# Design review: a minibinder for a Pseudonocardiales nucleotidyltransferase domain protein

The target is a polymerase beta nucleotidyltransferase domain-containing protein from Pseudonocardiales.

Target sequence: MTPQEKIAAQMHGHPAMAGVQVLALHGSRARGDGGAASDWDFAVLTDGSTDLVGLSTALTIVLGTDAVDLVDLRRASALLRYRAARDGVVLVERGAGAFREFQLEAVQFWCDAGPVIRAAQDDVLAALG

Starting binder: MTIEEKVDKMEDYLEKKGKSPYMIVNLLSMYVVREVAKVGDDELEEYLLKKLEKRAEKYKPGDIKDPYNFTV

The predicted pose of the binder on its target:
Amino acid sequence: MTPQEKIAAQMHGHPAMAGVQVLALHGSRARGDGGAASDWDFAVLTDGSTDLVGLSTALTIVLGTDAVDLVDLRRASALLRYRAARDGVVLVERGAGAFREFQLEAVQFWCDAGPVIRAAQDDVLAALG
Amino acid sequence: MTIEEKVDKMEDYLEKKGKSPYMIVNLLSMYVVREVAKVGDDELEEYLLKKLEKRAEKYKPGDIKDPYNFTV
Repeated sequence: MTPQEKIAAQMHGHPAMAGVQVLALHGSRARGDGGAASDWDFAVLTDGSTDLVGLSTALTIVLGTDAVDLVDLRRASALLRYRAARDGVVLVERGAGAFREFQLEAVQFWCDAGPVIRAAQDDVLAALG
Repeated sequence: MTIEEKVDKMEDYLEKKGKSPYMIVNLLSMYVVREVAKVGDDELEEYLLKKLEKRAEKYKPGDIKDPYNFTV
């Protein structure tokens, strides 16, 4: 059983998943370019009620490693949301199409916000000289 | 000046201007990607982006009324 299959199987009905709509892998392991020493980068889409510390702890126990990073997609940067939408591998989904809907929203926001963010960056850089 | 030093300087400027953690994280994360791409240092990118994402924990999604407003 692969680690990803183990996570999906053990987390599906786990109490720490209360309020979680999507649990996904992102980052290098999701892209397939990570090594054995790479962090486990998880992303979650929740209803706002999830105990994220408890969920992170449960993941470290399942994997047997402290090298776990968990991000709440409701609080993530536009860049991180975009990369999670692009690379994400869904492990648990509680609602048909929840991750797809997130993907569409994250990509649209990224495309719309990028020029505005760049203009703001240029303003800051000009002010700093 | 190193990329990290520039990021720190930009962060300090934005904080002194009273900008939200939401704005700071979005501006700086995209700056990191732009600048680190020039030197091709994936470890530096990962280090800086993870540091910045910790700051995102300080903002509440429901309090962001206009997510497209990045006026400096």

Every structure and binding outcome here is computed, and none is measured.

## The helical face and the terminal loop

L49Y replaces a leucine in binder helix 3 that rests against target Leu79. Judged against the template (the best design so far, initially the starting binder), the mutant's predicted hold is looser. Tyr49 adds packing and a backbone hydrogen bond with target Leu80, so the contacts do not explain the loss.

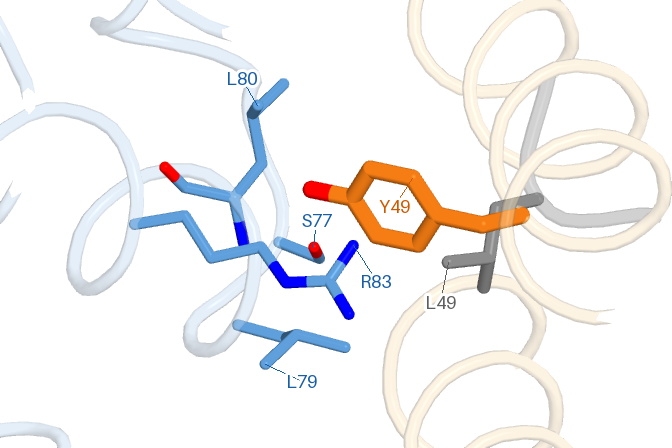
L49Y beside target Leu79 and Leu80, with the old side chain gray, the new one orange and target residues blue. Each close-up shows one of several predicted models, with close polar atoms joined by dashes; the discussion ignores those that don't recur across predictions.

M30L changes a helix 2 methionine lying on target Trp110, Gly114 and Ile117, and Y68F a loop tyrosine on target Phe109, Asp112 and Ala113. Compared with the template, the pair is predicted to reduce affinity. Leu30 loses Gly114, Phe68 shifts to target Val116, and binder Pro61 leaves target Arg74 and Arg75. The loop may be seated less well, though either mutation could be responsible.

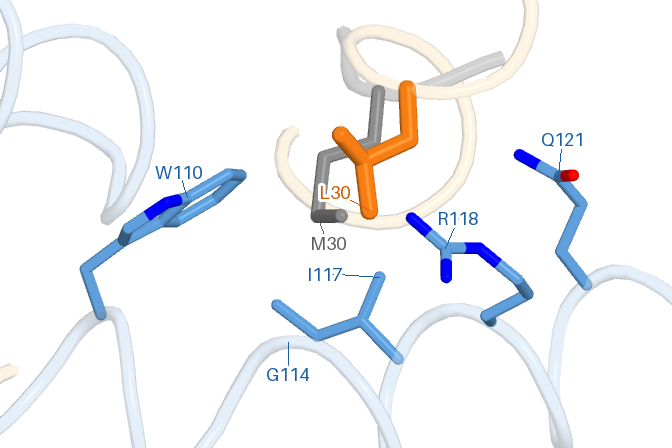
M30L beside target Trp110, Gly114 and Ile117.

L27F, M30L and Y31F alter helix 2 where it meets the target from Trp110 to Leu125, while Y59K replaces a loop tyrosine hydrogen-bonded to the backbone of target Arg75 and Ala76. This mutant's modelled binding is diminished. Both phenylalanines add contacts, but Lys59 makes no lasting ones and helix 1 loses some packing, which may outweigh the additions.

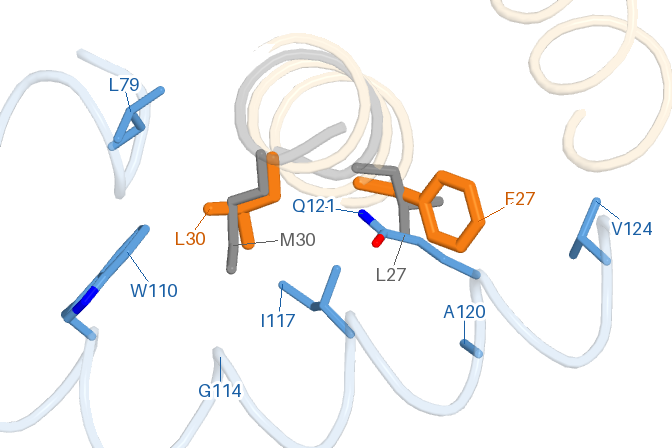
L27F and M30L near target Trp110, Ile117, Gln121 and Val124.

N26H and S29P change helix 2 beside target Ser77 to Leu79, where binder Asn26 hydrogen-bonds to the Ala78 backbone. In helix 3, K54E and E57N change residues that graze target Asp69 and bond to target Arg75, respectively. Predicted affinity worsens sharply, and the binder cannot be placed reliably. Proline might disturb the helix at this position, but no mutation is isolated.

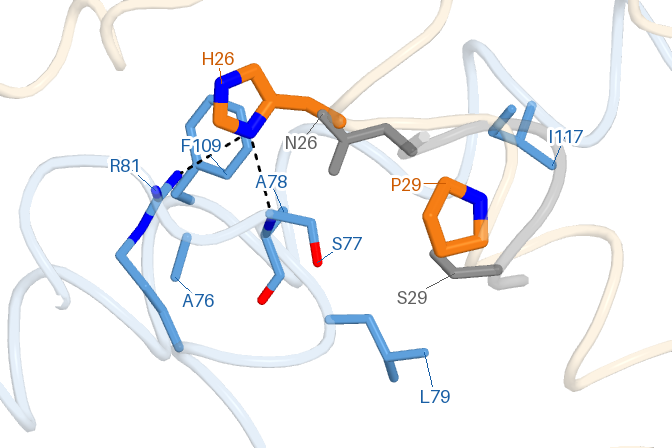
N26H and S29P beside target Ser77, Ala78 and Leu79.

L27F, Y31S and V72Y replace side chains covering the target helix from Ala120 to Leu125, and Y59F removes the hydroxyl near target Arg75. Introduce them and the result is a steep decline in computed binding, with no dependable complex. Crowding and lost hydrophobic cover are both possible causes.

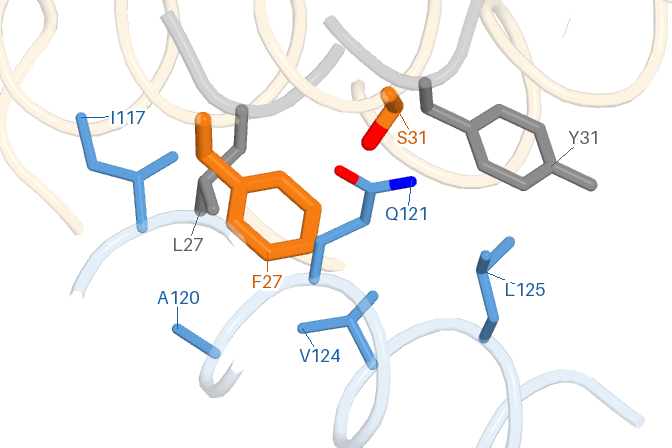
L27F and Y31S near target Ala120, Gln121 and Leu125.

P67V replaces a loop proline touching target Phe109. With it, the binder is expected to grip worse. Val67 also reaches target Ala113 and Ile117, but the loop loses contacts with target Arg74 to Ala76. Proline's rigidity may help position the whole loop.

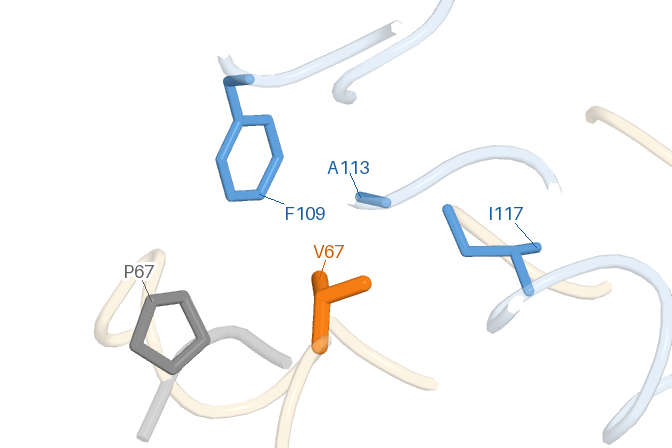
P67V near target Phe109, Ala113 and Ile117, with the old binder laid onto the new pose.

## The charged patches and neighbouring packing

K9S changes a helix 1 lysine grazing target Leu128, and R34Q a helix 2 arginine that bonds to target Gln121 and lies against the like-charged Arg118. Judged against the template, the predicted hold is neither firmer nor looser. Gln34 hydrogen-bonds to both Arg118 and Gln121, so a neutral polar residue seems adequate here. Neither mutation is kept.

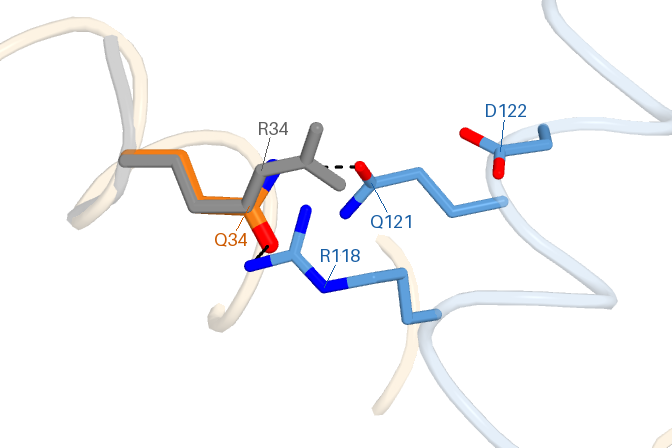
R34Q beside target Arg118, Gln121 and Asp122.

Y22A trims a helix 2 residue skimming target Phe109, and N26G removes the side chain bonded to target Ala78. R34E reverses the charge beside target Arg118, and E45V removes a helix 3 salt bridge to target Arg83. Together they are predicted to reduce affinity greatly. No trustworthy pose emerges; glycine may both loosen the helix and cost a polar anchor.

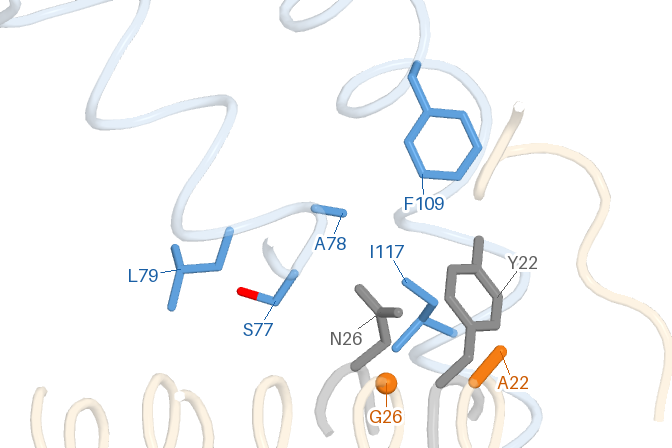
N26G and Y22A near target Ala78 and Phe109, with the mutant laid onto the template's pose.

M30V and V33A shorten helix 2 residues that lie against target Trp110 and Leu79, respectively. The mutant's computed binding is much diminished, and its placement is uncertain. Valine's branching may suit helical position 30 poorly, but the pair's effects cannot be separated.

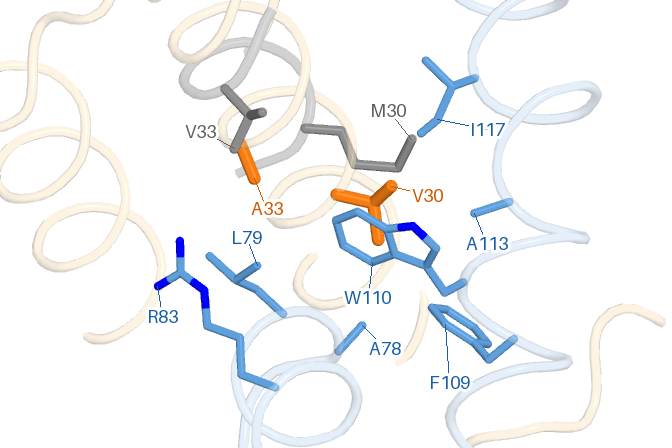
M30V and V33A near target Leu79, Trp110 and Ile117.

K50R replaces the helix 3 lysine salt-bridged to target Asp39, Asp41 and Asp69. It comes with K9V near target Leu128, P61N at target Arg74 and Arg75, and F70W at target Val116 and Ile117. Predicted affinity worsens greatly. Without a reliable structure the cause stays open, although keeping the positive charge at position 50 evidently does not protect this combination.

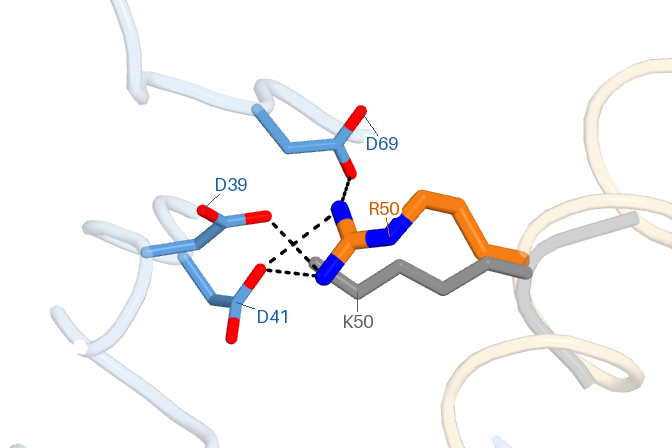
K50R facing target Asp39, Asp41 and Asp69.

L14F and Y31W enlarge residues on target Val124 and Leu125, K50E reverses the charge facing the target aspartates, and E57D shortens a residue whose backbone bonds to target Arg75. These bring a large decline in modelled binding and no credible pose. Repulsion between Glu50 and the aspartates is a plausible contributor, as is the added bulk.

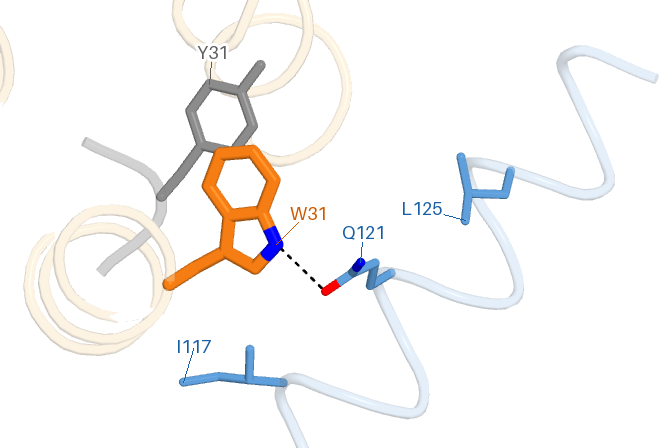
Y31W near target Ile117, Gln121 and Leu125.

## Around target Val71 to Leu80

E53I replaces a helix 3 glutamate that hydrogen-bonds to target Ser77 and touches Leu80. With it, the predicted grip is worse. Ile53 keeps Leu80 and reaches target Val71, but its side chain cannot hydrogen-bond, which suggests that the polar link is worth more than the extra packing.

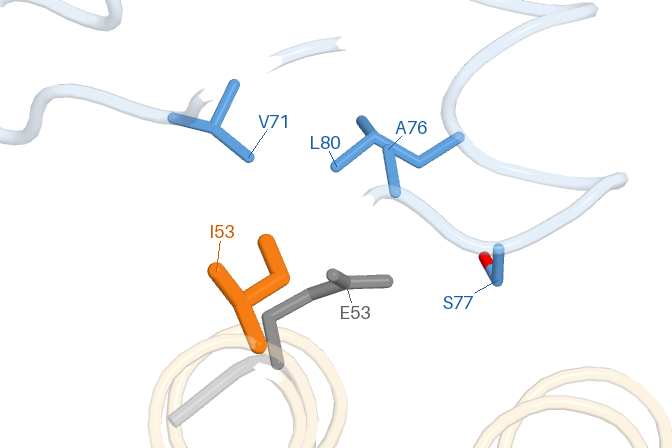
E53I near target Val71, Ser77 and Leu80.

S29T adds a methyl group to a residue just brushing target Ser77 and Leu79, while Y59I replaces the tyrosine bonded to the backbone of target Arg75 and Ala76. Judged against the template, still the starting binder, the predicted hold is far firmer, and this mutant becomes the template. Binder Thr29 and Val25 now press against Ser77, and Ile59 stays on Arg75 without the tyrosine's hydrogen bonds. A closer fit around this target loop is the likely reason, though neither mutation can be credited alone.

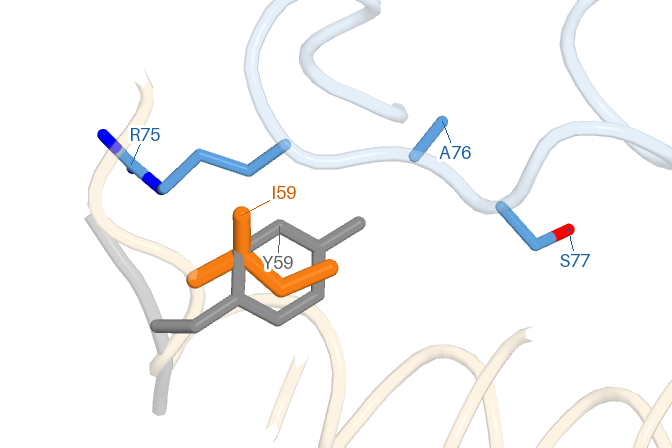
Y59I beside target Arg75, Ala76 and Ser77.

M10I changes a helix 1 methionine on target Val124, Leu125 and Leu128. N26Y, T29M and R34Y change helix 2 residues meeting target Ala78, Ser77 and the Arg118 region, respectively. Compared with the new template, they are predicted to reduce affinity severely, leaving no settled pose. The larger side chains at positions 26 and 29 may not fit against the target loop.

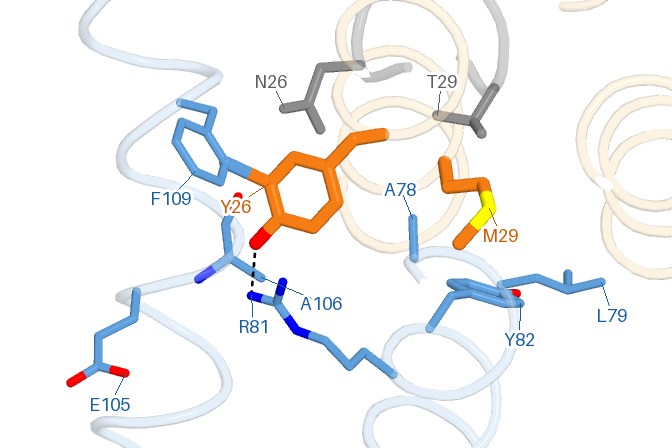
N26Y and T29M near target Ala78, Leu79 and Phe109.

E57Q neutralizes a helix 3 glutamate that engages target Arg75 through its own backbone. The mutant's predicted binding is enhanced, and it becomes the template. Gln57 keeps that bond, settles against target Val71 and Asp72, and hydrogen-bonds to the Asp72 backbone. An amide can probably approach this acidic residue more easily than a carboxylate can.

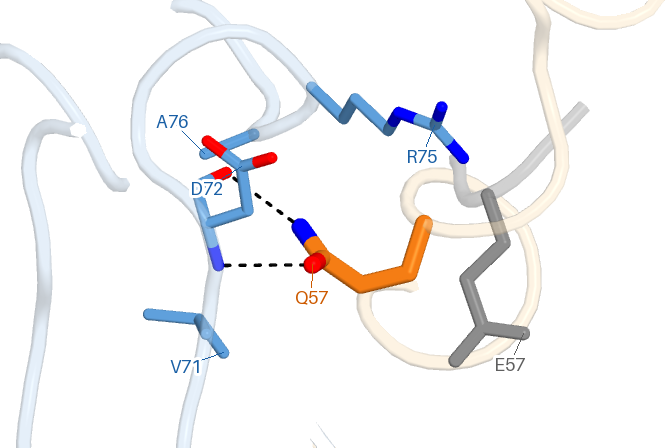
E57Q beside target Val71, Asp72 and Arg75.

## The target helices from Leu79 to Leu128

E11I and P21L change helix 1 and helix 2 residues with no lasting target contact. M30P replaces the methionine on target Trp110, Gly114 and Ile117, and V33A a valine now only skimming target Leu79 and Arg83. Introduce them and computed binding improves, so all four enter the template. Pro30 and Ala33 touch the target only lightly, while helix 1 gains packing on target Val124 and Leu125. The helices may settle differently, but other contacts are lost and the gain has no clear explanation.

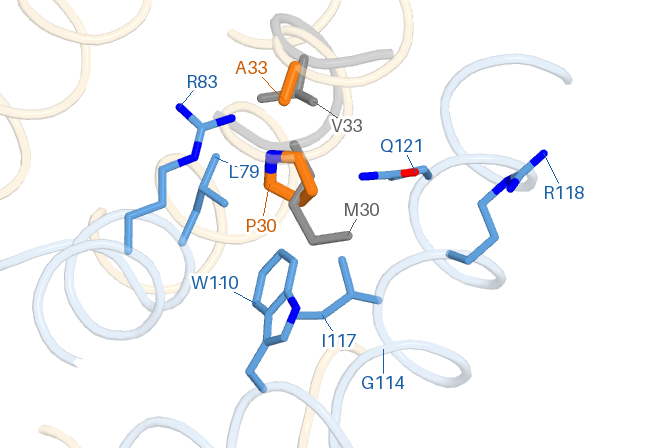
M30P and V33A near target Leu79, Arg83, Trp110 and Ile117.

Y13F alters a helix 1 residue on target Val124, Ala127 and Leu128, and V25L a helix 2 residue on target Ser77. L49R and Y68R put arginines where the binder covers target Leu79 and the Phe109 patch. With these, the modelled grip is far worse. Phe13 keeps its contacts, Leu25 nearly leaves Ser77, and Arg49 sits near target Arg83. Arg68 forms a salt bridge with target Asp112 but gives up Phe109 and Ala113. Repulsion and lost hydrophobic packing probably outweigh that bridge.

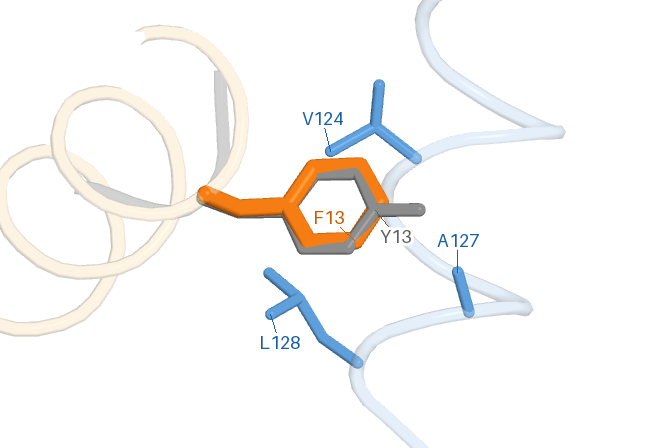
Y13F beside target Val124, Ala127 and Leu128.

L27N replaces the helix 2 leucine lying on target Ala120 and Gln121. Predicted affinity worsens sharply, and no reliable complex is found. As the only mutation, it points to a need for nonpolar packing here, likely because burying an amide without partners is costly.

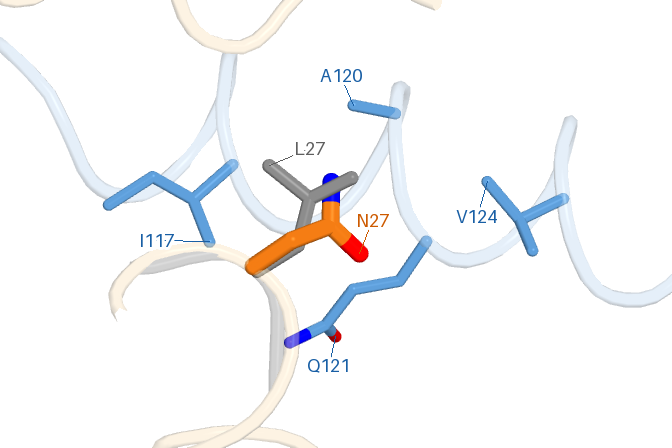
L27N near target Ile117, Ala120, Gln121 and Val124.

E45A removes the helix 3 glutamate paired with target Arg83. Judged against the template, the predicted hold is about the same, and the mutation is not kept. The salt bridge disappears, as does binder Leu49's contact with target Leu79. Binder Glu46 also stops crowding target Asp41, so the bridge is either of little value or offset by reduced repulsion.

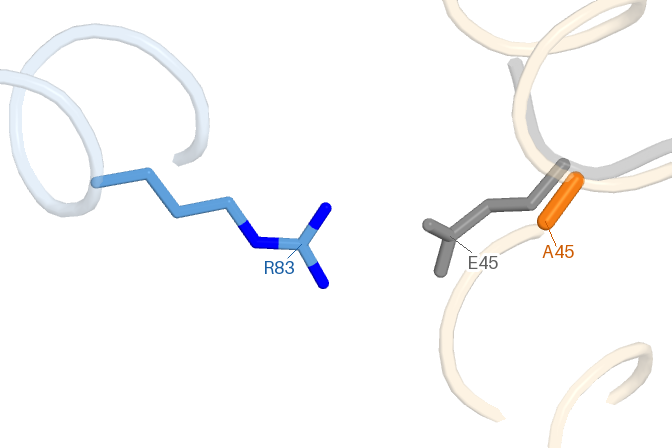
E45A opposite target Arg83.

## The whole interface

The best design carries E11I, P21L, S29T, M30P, V33A, E57Q and Y59I. Its interface is confidently modelled, and it is predicted to bind far better than the starting binder.

Final binder: MTIEEKVDKMIDYLEKKGKSLYMIVNLLTPYVAREVAKVGDDELEEYLLKKLEKRAQKIKPGDIKDPYNFTV

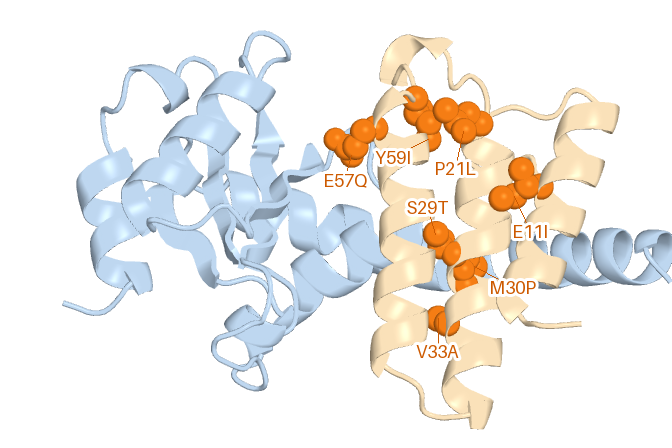
The final complex, with the target pale blue, the binder pale orange and side chains that differ from the start as orange spheres.

The predictions favor hydrophobic cover along the target from Phe109 to Leu128, supplied by binder Met10, Tyr13, Leu14, Leu27 and Tyr31, and by Tyr68, Phe70 and Val72 in the loop. Leu27 has the clearest individual support. Leucine is also preferred to tyrosine at position 49, and proline to valine at 67, whereas Met30 is replaceable in at least one combination.

Around target Val71 to Leu80, they favor compact side chains and well-placed hydrogen bonds: binder Thr29 together with Ile59, glutamate at 53 and neutral glutamine at 57. Binder Asn26, and Lys50 facing the target aspartates, look worth keeping, although both are changed only in groups. The charges at binder positions 34 and 45 appear optional.

The predictions disfavor a polar residue at binder position 27 and, less certainly, bulk at 26 and 29, a positive charge at 49 or a negative one at 50. They give little reward for extra contacts that come at the expense of existing packing or the hydrogen bond to target Ser77.